Engineer: The target is a GYD family protein from Methanobacterium: MQKYVLLGNWTDKARETFLEIPERVKLTKKIIGELKGSIEFFFTMGEYDFVAIIDMPDEESMVKYLFKAYEARYITIKTLRAWTDAEFAEMVSEI

The starting nanobody, numbered sequentially along its chain, is: EVQLVESGGGVVQPGGSLRLSCAASGFTVSDVLMLWYRQAAGIERELIAAIADTGGKYYVDSVKGRFTISRDNSENTMYLQMNSLRAEDTGLYYCATFYWIDSGDHLEYWGQGTLVTVSS

Folding the sequences together gives this model.
């Protein structure tokens, strides 16, 4: 599984239908589940409107999701490829 | 100003190869989702390949194993290497991106297209 961190904001389109945002999150969980992934989603205050932690089986599945997310035009995101502290410790032990 | 300019189209024989380029200006190709679309005559545009800001790549089944998407950050250019070309690959090839400005406005940018003809 590959881990990603999304740092995101709502577009003006999303804000026009603010009360629908929780249902869009449910739909996103379904889409990611169909791609054999998982998501933990946080609404935030500050520079970003939300943060999400995504696990995906491979890069192709992640790019499919990103395409669908951008095509819907509800969010802007920065995508970070991430590793847990345990995964990072393993990588540096092989130096 | 955001611009996308495709090049590298032409006439090739079946089994041949072409490399398409998409030169970008006004943004950095490694910061966004970059896309290749194809449009055959009488058919709607179809997504054929994508490269994400993370470097992750996606291909539709019909081109997987034959086409390679890549980017060169020093040239701010995306490429599509097309090998083992078939007659059904004939069409207009477009590069595209979803680009967002800080104000939250959604912007889609498309190139003009470059023609690929696969014929004997």

Analyst: All structures and effects on binding here are computed, not measured.

Engineer: The first trial is G56E in the binder's CDR2, where glycine only grazes target E59 and V63. What happens?

Analyst: It is predicted to weaken binding, so G56 stays. No reliable pose emerges, but a glutamate there could be repelled by target E59 and E60.

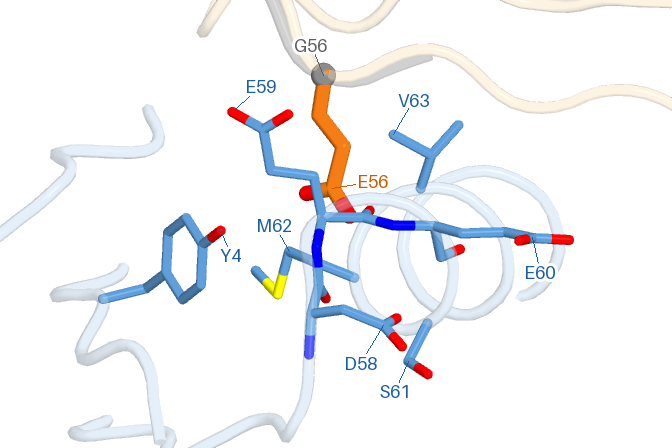
G56E laid onto the parent's pose, with the old residue gray, the new one orange and target residues, including E59, E60 and V63, blue. Only one of the repeated predictions is pictured each time, with dashes for its possible hydrogen bonds; the discussion ignores those that don't recur across predictions.

Engineer: In CDR3, binder H106 rests against target R73 and hydrogen bonds to it. What does H106L do?

Analyst: It is predicted to strengthen binding greatly, and the variant becomes the parent sequence. Leucine contacts target Y70, R73 and T76, while binder F98 gains contact with target R73 and binder W100 loses target T11. A nonpolar side chain probably fits well between the tyrosine ring and the arginine's carbon chain.

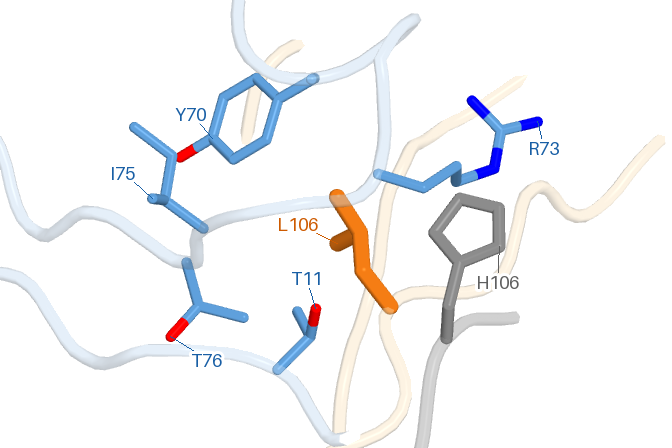
H106L with target Y70, R73 and T76.

Engineer: Binder E108, also in CDR3, forms a salt bridge with target R73. What about reversing the charge with E108K?

Analyst: Predicted binding strengthens, so E108K joins H106L in the parent sequence. Lysine bridges to target E71 instead. Elsewhere, binder D53 gains a hydrogen bond and packing with target T79, binder W100 reaches target N9, and binder F98 loses target F67. The benefit may come from the new charge pair, these shifts or both.

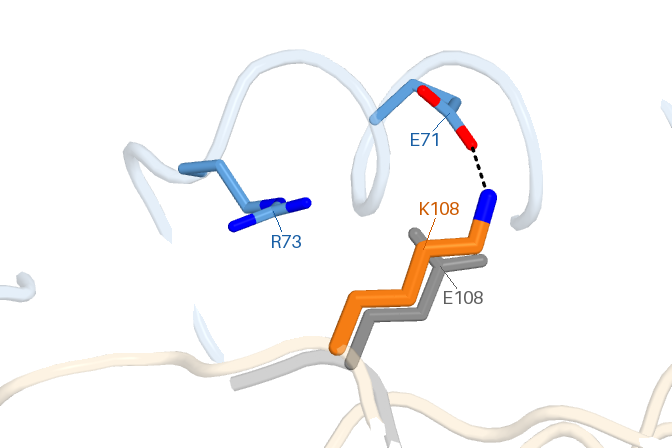
E108K with target E71 and R73.

Engineer: L35Y changes a CDR1 leucine that lies against target F67. How does it fare?

Analyst: Binding is predicted to weaken sharply, and leucine is kept. The variant cannot be placed with confidence. Tyrosine may be too bulky or too polar for this spot beside the target's ring.

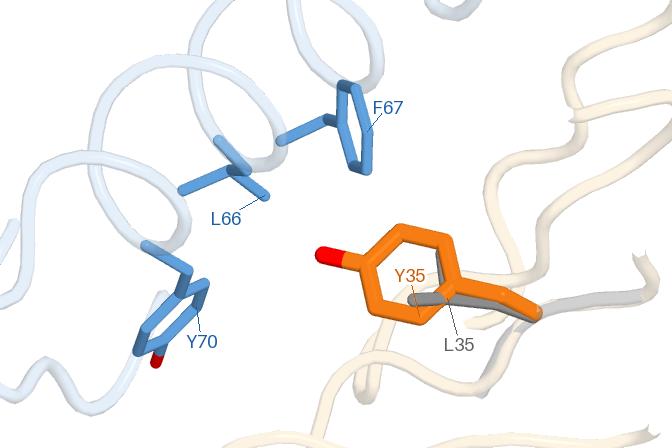
L35Y laid onto the parent's pose, with target L66, F67 and Y70.

Engineer: Binder Y58 in CDR2 lies along target E60, V63 and K64. What follows from Y58D?

Analyst: Much weaker predicted binding, so Y58 remains. There is no dependable pose, but aspartate presumably gives up the ring's broad contact with the helix and brings negative charge near target E60.

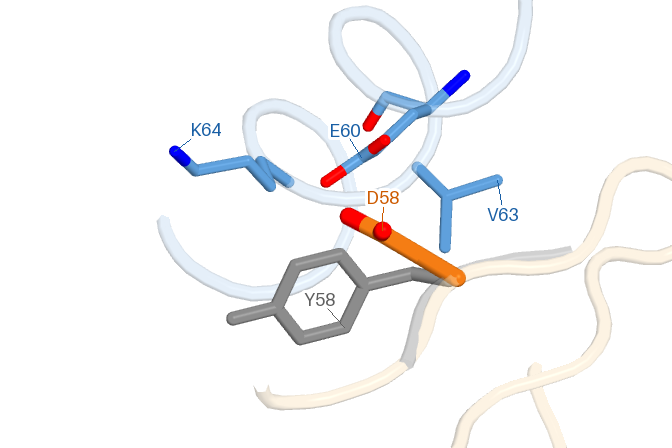
Y58D laid onto the parent's pose, with target E60, V63 and K64.

Engineer: Binder D105 in CDR3 sits near another negative charge, target D12. Does D105E matter?

Analyst: Though conservative, the substitution is predicted to weaken binding greatly and is dropped. No trustworthy structure shows why. The longer side chain might carry its charge closer to target D12.

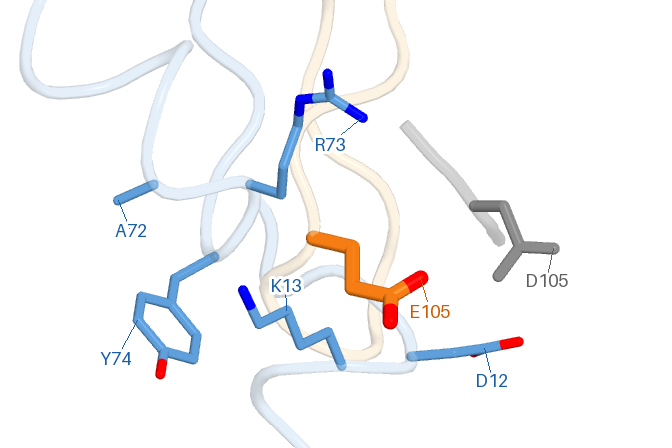
D105E laid onto the parent's pose, with target D12, K13 and R73.

Engineer: F98Y adds a hydroxyl to a CDR3 ring touching target Y70, E71 and R73. What is the result?

Analyst: Predicted binding is about the same, and the parent sequence keeps F98. Tyrosine preserves those contacts and adds a hydrogen bond to target E71, which may only repay the cost of taking both groups out of water.

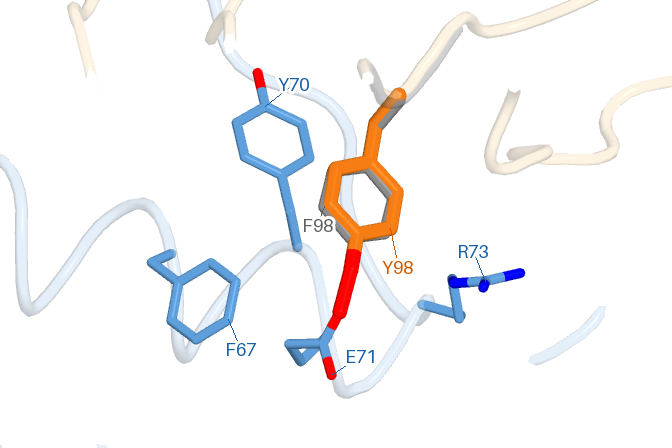
F98Y with target F67, Y70, E71 and R73.

Engineer: Binder D53 in CDR2 sits against target T79, hydrogen bonding to its backbone and side chain. And D53R?

Analyst: That is predicted to weaken binding severely, so aspartate stays. With the pose uncertain, the likely explanation is that a long, positive arginine cannot reproduce aspartate's close hydrogen bonds to this strand.

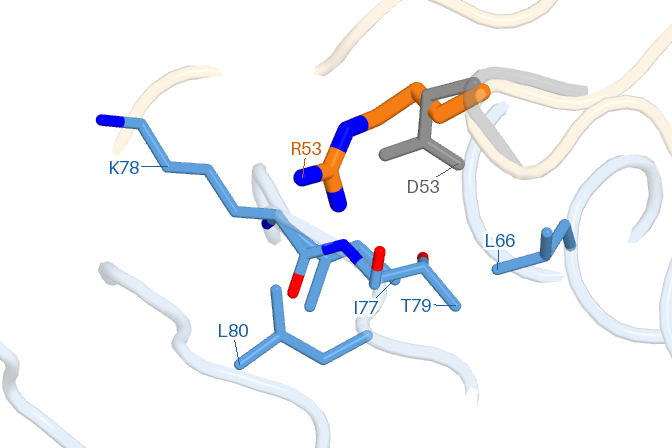
D53R laid onto the parent's pose, with target I77, K78 and T79.

Engineer: In CDR1, binder L33 contacts target F67 and Y70. How does L33Y compare?

Analyst: Modelled binding weakens a great deal, and L33 is retained. No convincing pose is found. Leucine seems to fit against these helix aromatics in a space that may not accept a rigid ring with a polar tip.

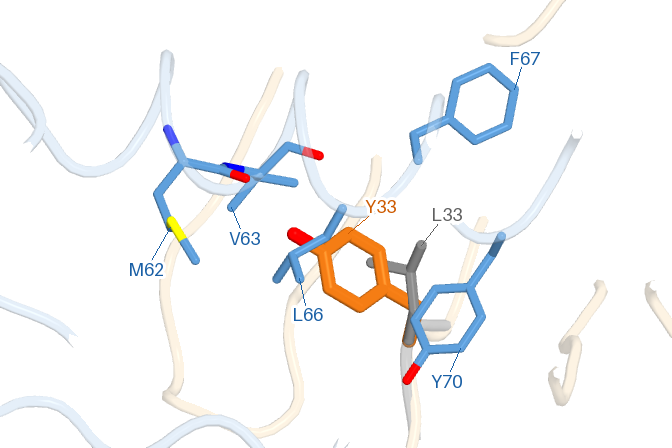
L33Y laid onto the parent's pose, with target L66, F67 and Y70.

Engineer: K108F replaces the binder lysine that pairs with target E71. Which way does it go?

Analyst: It is predicted to weaken binding, so lysine stays. Phenylalanine loses the salt bridge and only brushes target R73. Binder F98 regains target F67, but binder D53 loses target T79 and binder W100 loses target N9. This reverses the shifts seen with E108K, suggesting that lysine helps set how the whole nanobody sits.

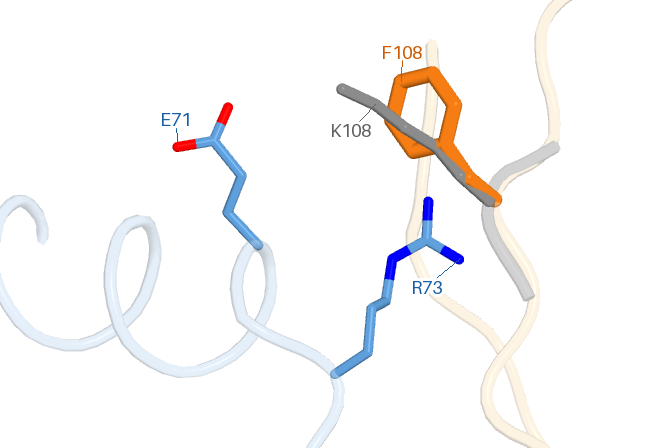
K108F with target E71 and R73.

Engineer: Binder L106 now touches target Y70 and R73, and its backbone hydrogen bonds to that arginine. What about L106M?

Analyst: The prediction is weaker binding, and leucine keeps its place. Methionine contacts target Y70, R73 and T76 but lacks the backbone hydrogen bond. The links from binder D53 to target T79 and from binder W100 to target N9 also disappear. Leucine's branched shape therefore seems to matter as well as its nonpolar character.

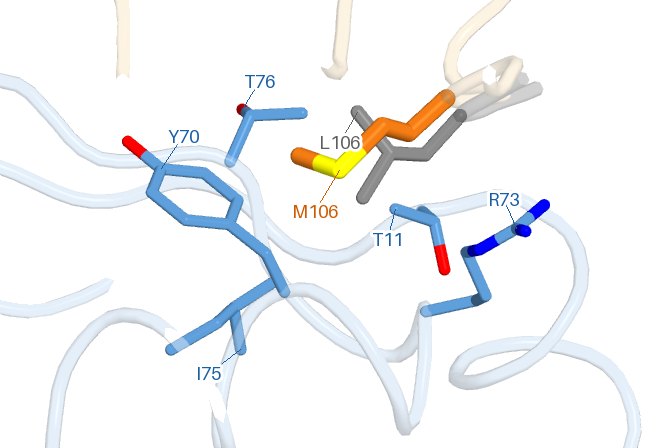
L106M with target Y70, R73 and T76.

Engineer: Y58F removes the hydroxyl from the binder ring lying on target E60, V63 and K64. What changes?

Analyst: Predicted binding is essentially unchanged, so the parent sequence retains tyrosine. Phenylalanine touches the same residues. Taken with Y58D, this suggests that the ring does the work and the hydroxyl is dispensable.

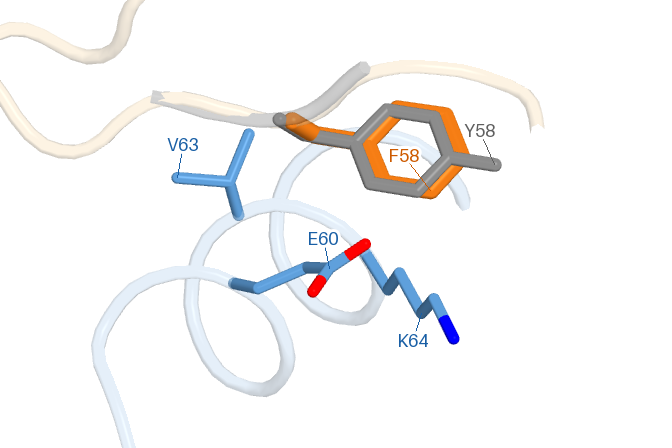
Y58F with target E60, V63 and K64.

Engineer: Binder W100 in CDR3 contacts target N9 and T76. What does W100Q bring?

Analyst: It is predicted to strengthen binding and enters the parent sequence alongside H106L and E108K. Glutamine keeps only the contact with target T76, so the contacts do not explain the gain. A smaller, polar side chain may simply suit this polar patch better.

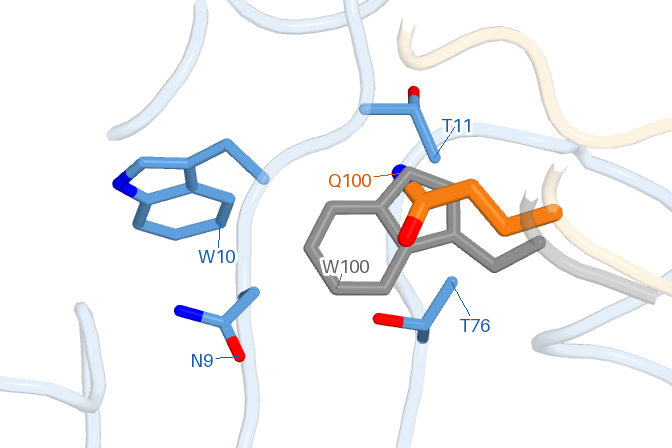
W100Q with target N9, W10, T11 and T76.

Engineer: Binder D105 is still close to the like charge of target D12. How does D105Y do?

Analyst: It leaves predicted binding about level and is not carried forward. Tyrosine touches target D12, K13 and E16 and hydrogen bonds to the last, all without a clear benefit. Since a large ring is tolerated, the trouble with D105E is more likely charge placement than size.

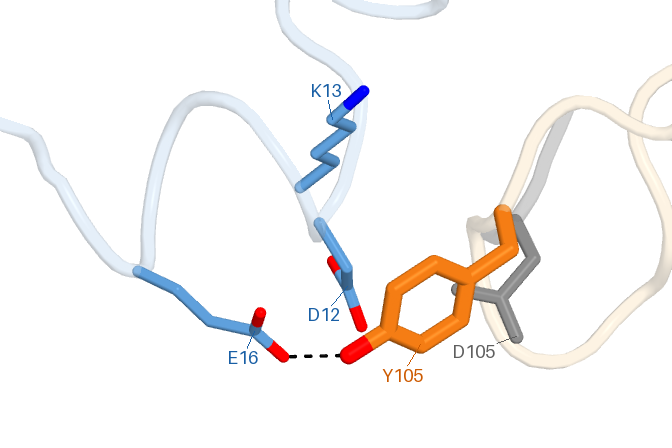
D105Y with target D12, K13 and E16.

Engineer: Binder L35 still lies against target F67. What does L35Y do now that the parent sequence carries W100Q?

Analyst: Again it is predicted to weaken binding greatly, and leucine stays. This time there is a pose, in which tyrosine touches target F67 and binder L33 gains target L66. Those contacts do not account for the loss, though crowding or a buried hydroxyl could.

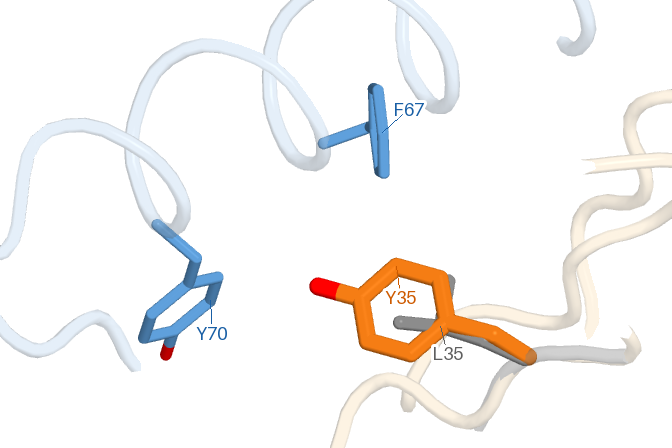
L35Y with target F67 and Y70.

Engineer: Binder T54 in CDR2 rests on target T79. What is the effect of T54R?

Analyst: Binding is expected to weaken drastically, so threonine is kept. The variant has no reliable placement. Arginine may be too long to sit against the strand, or may be repelled by nearby target R81.

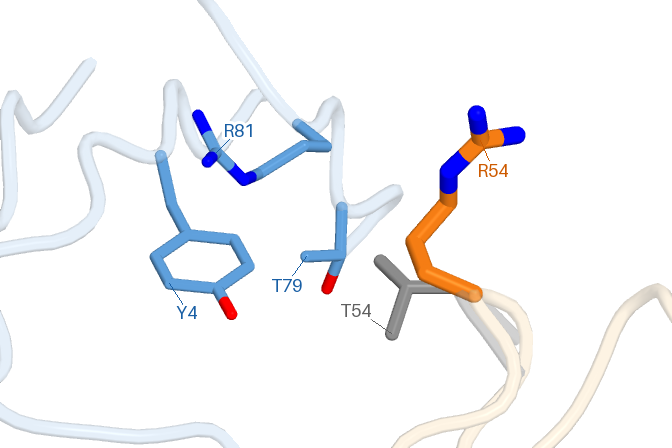
T54R laid onto the parent's pose, with target Y4, T79 and R81.

Engineer: Which design ranks highest overall?

Analyst: H106L+E108K+W100Q, which is predicted to bind far more strongly than the start and has a confidently modelled interface. Its sequence is: EVQLVESGGGVVQPGGSLRLSCAASGFTVSDVLMLWYRQAAGIERELIAAIADTGGKYYVDSVKGRFTISRDNSENTMYLQMNSLRAEDTGLYYCATFYQIDSGDLLKYWGQGTLVTVSS

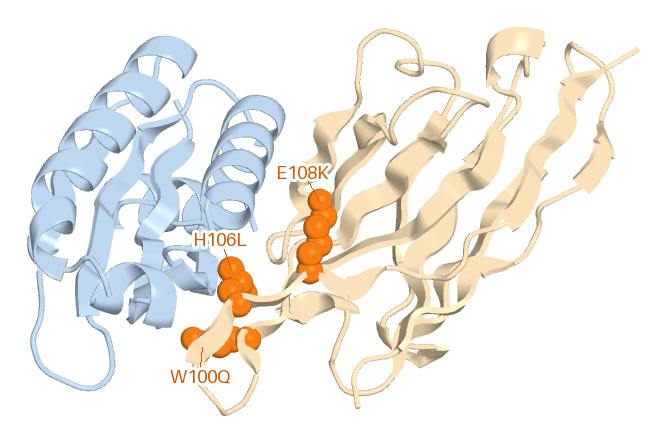
The whole final complex, with the target pale blue, the binder pale orange and the side chains of H106L+E108K+W100Q as orange spheres.

Engineer: What does this target want from a binder?

Analyst: The predictions favor nonpolar cover for the helix bearing target F67 and Y70. Binder L33, L35 and framework L47 gather around the first ring, while binder L33, F98 and L106 meet the second. Leucine is preferred over histidine or methionine at binder position 106. Either phenylalanine or tyrosine serves at 98, and also at 58, which covers target E60, V63 and K64.

Around that core, they favor matched polar partners: binder K108 with target E71, and binder D53 and T54 against target T79. Glutamine is preferred to tryptophan at binder position 100, beside target T76. The final model also pairs binder Y37 with target E71 and binder K64 with target E60, though no trial tests these framework positions or binder L47.

On the binder, the predictions argue against tyrosine at 33 or 35, arginine at 53 or 54, and giving up the lysine at 108. They also disfavor glutamate at 56 or 105 and aspartate at 58, all near acidic target residues. Extra contacts or hydrogen bonds alone do not ensure stronger predicted binding.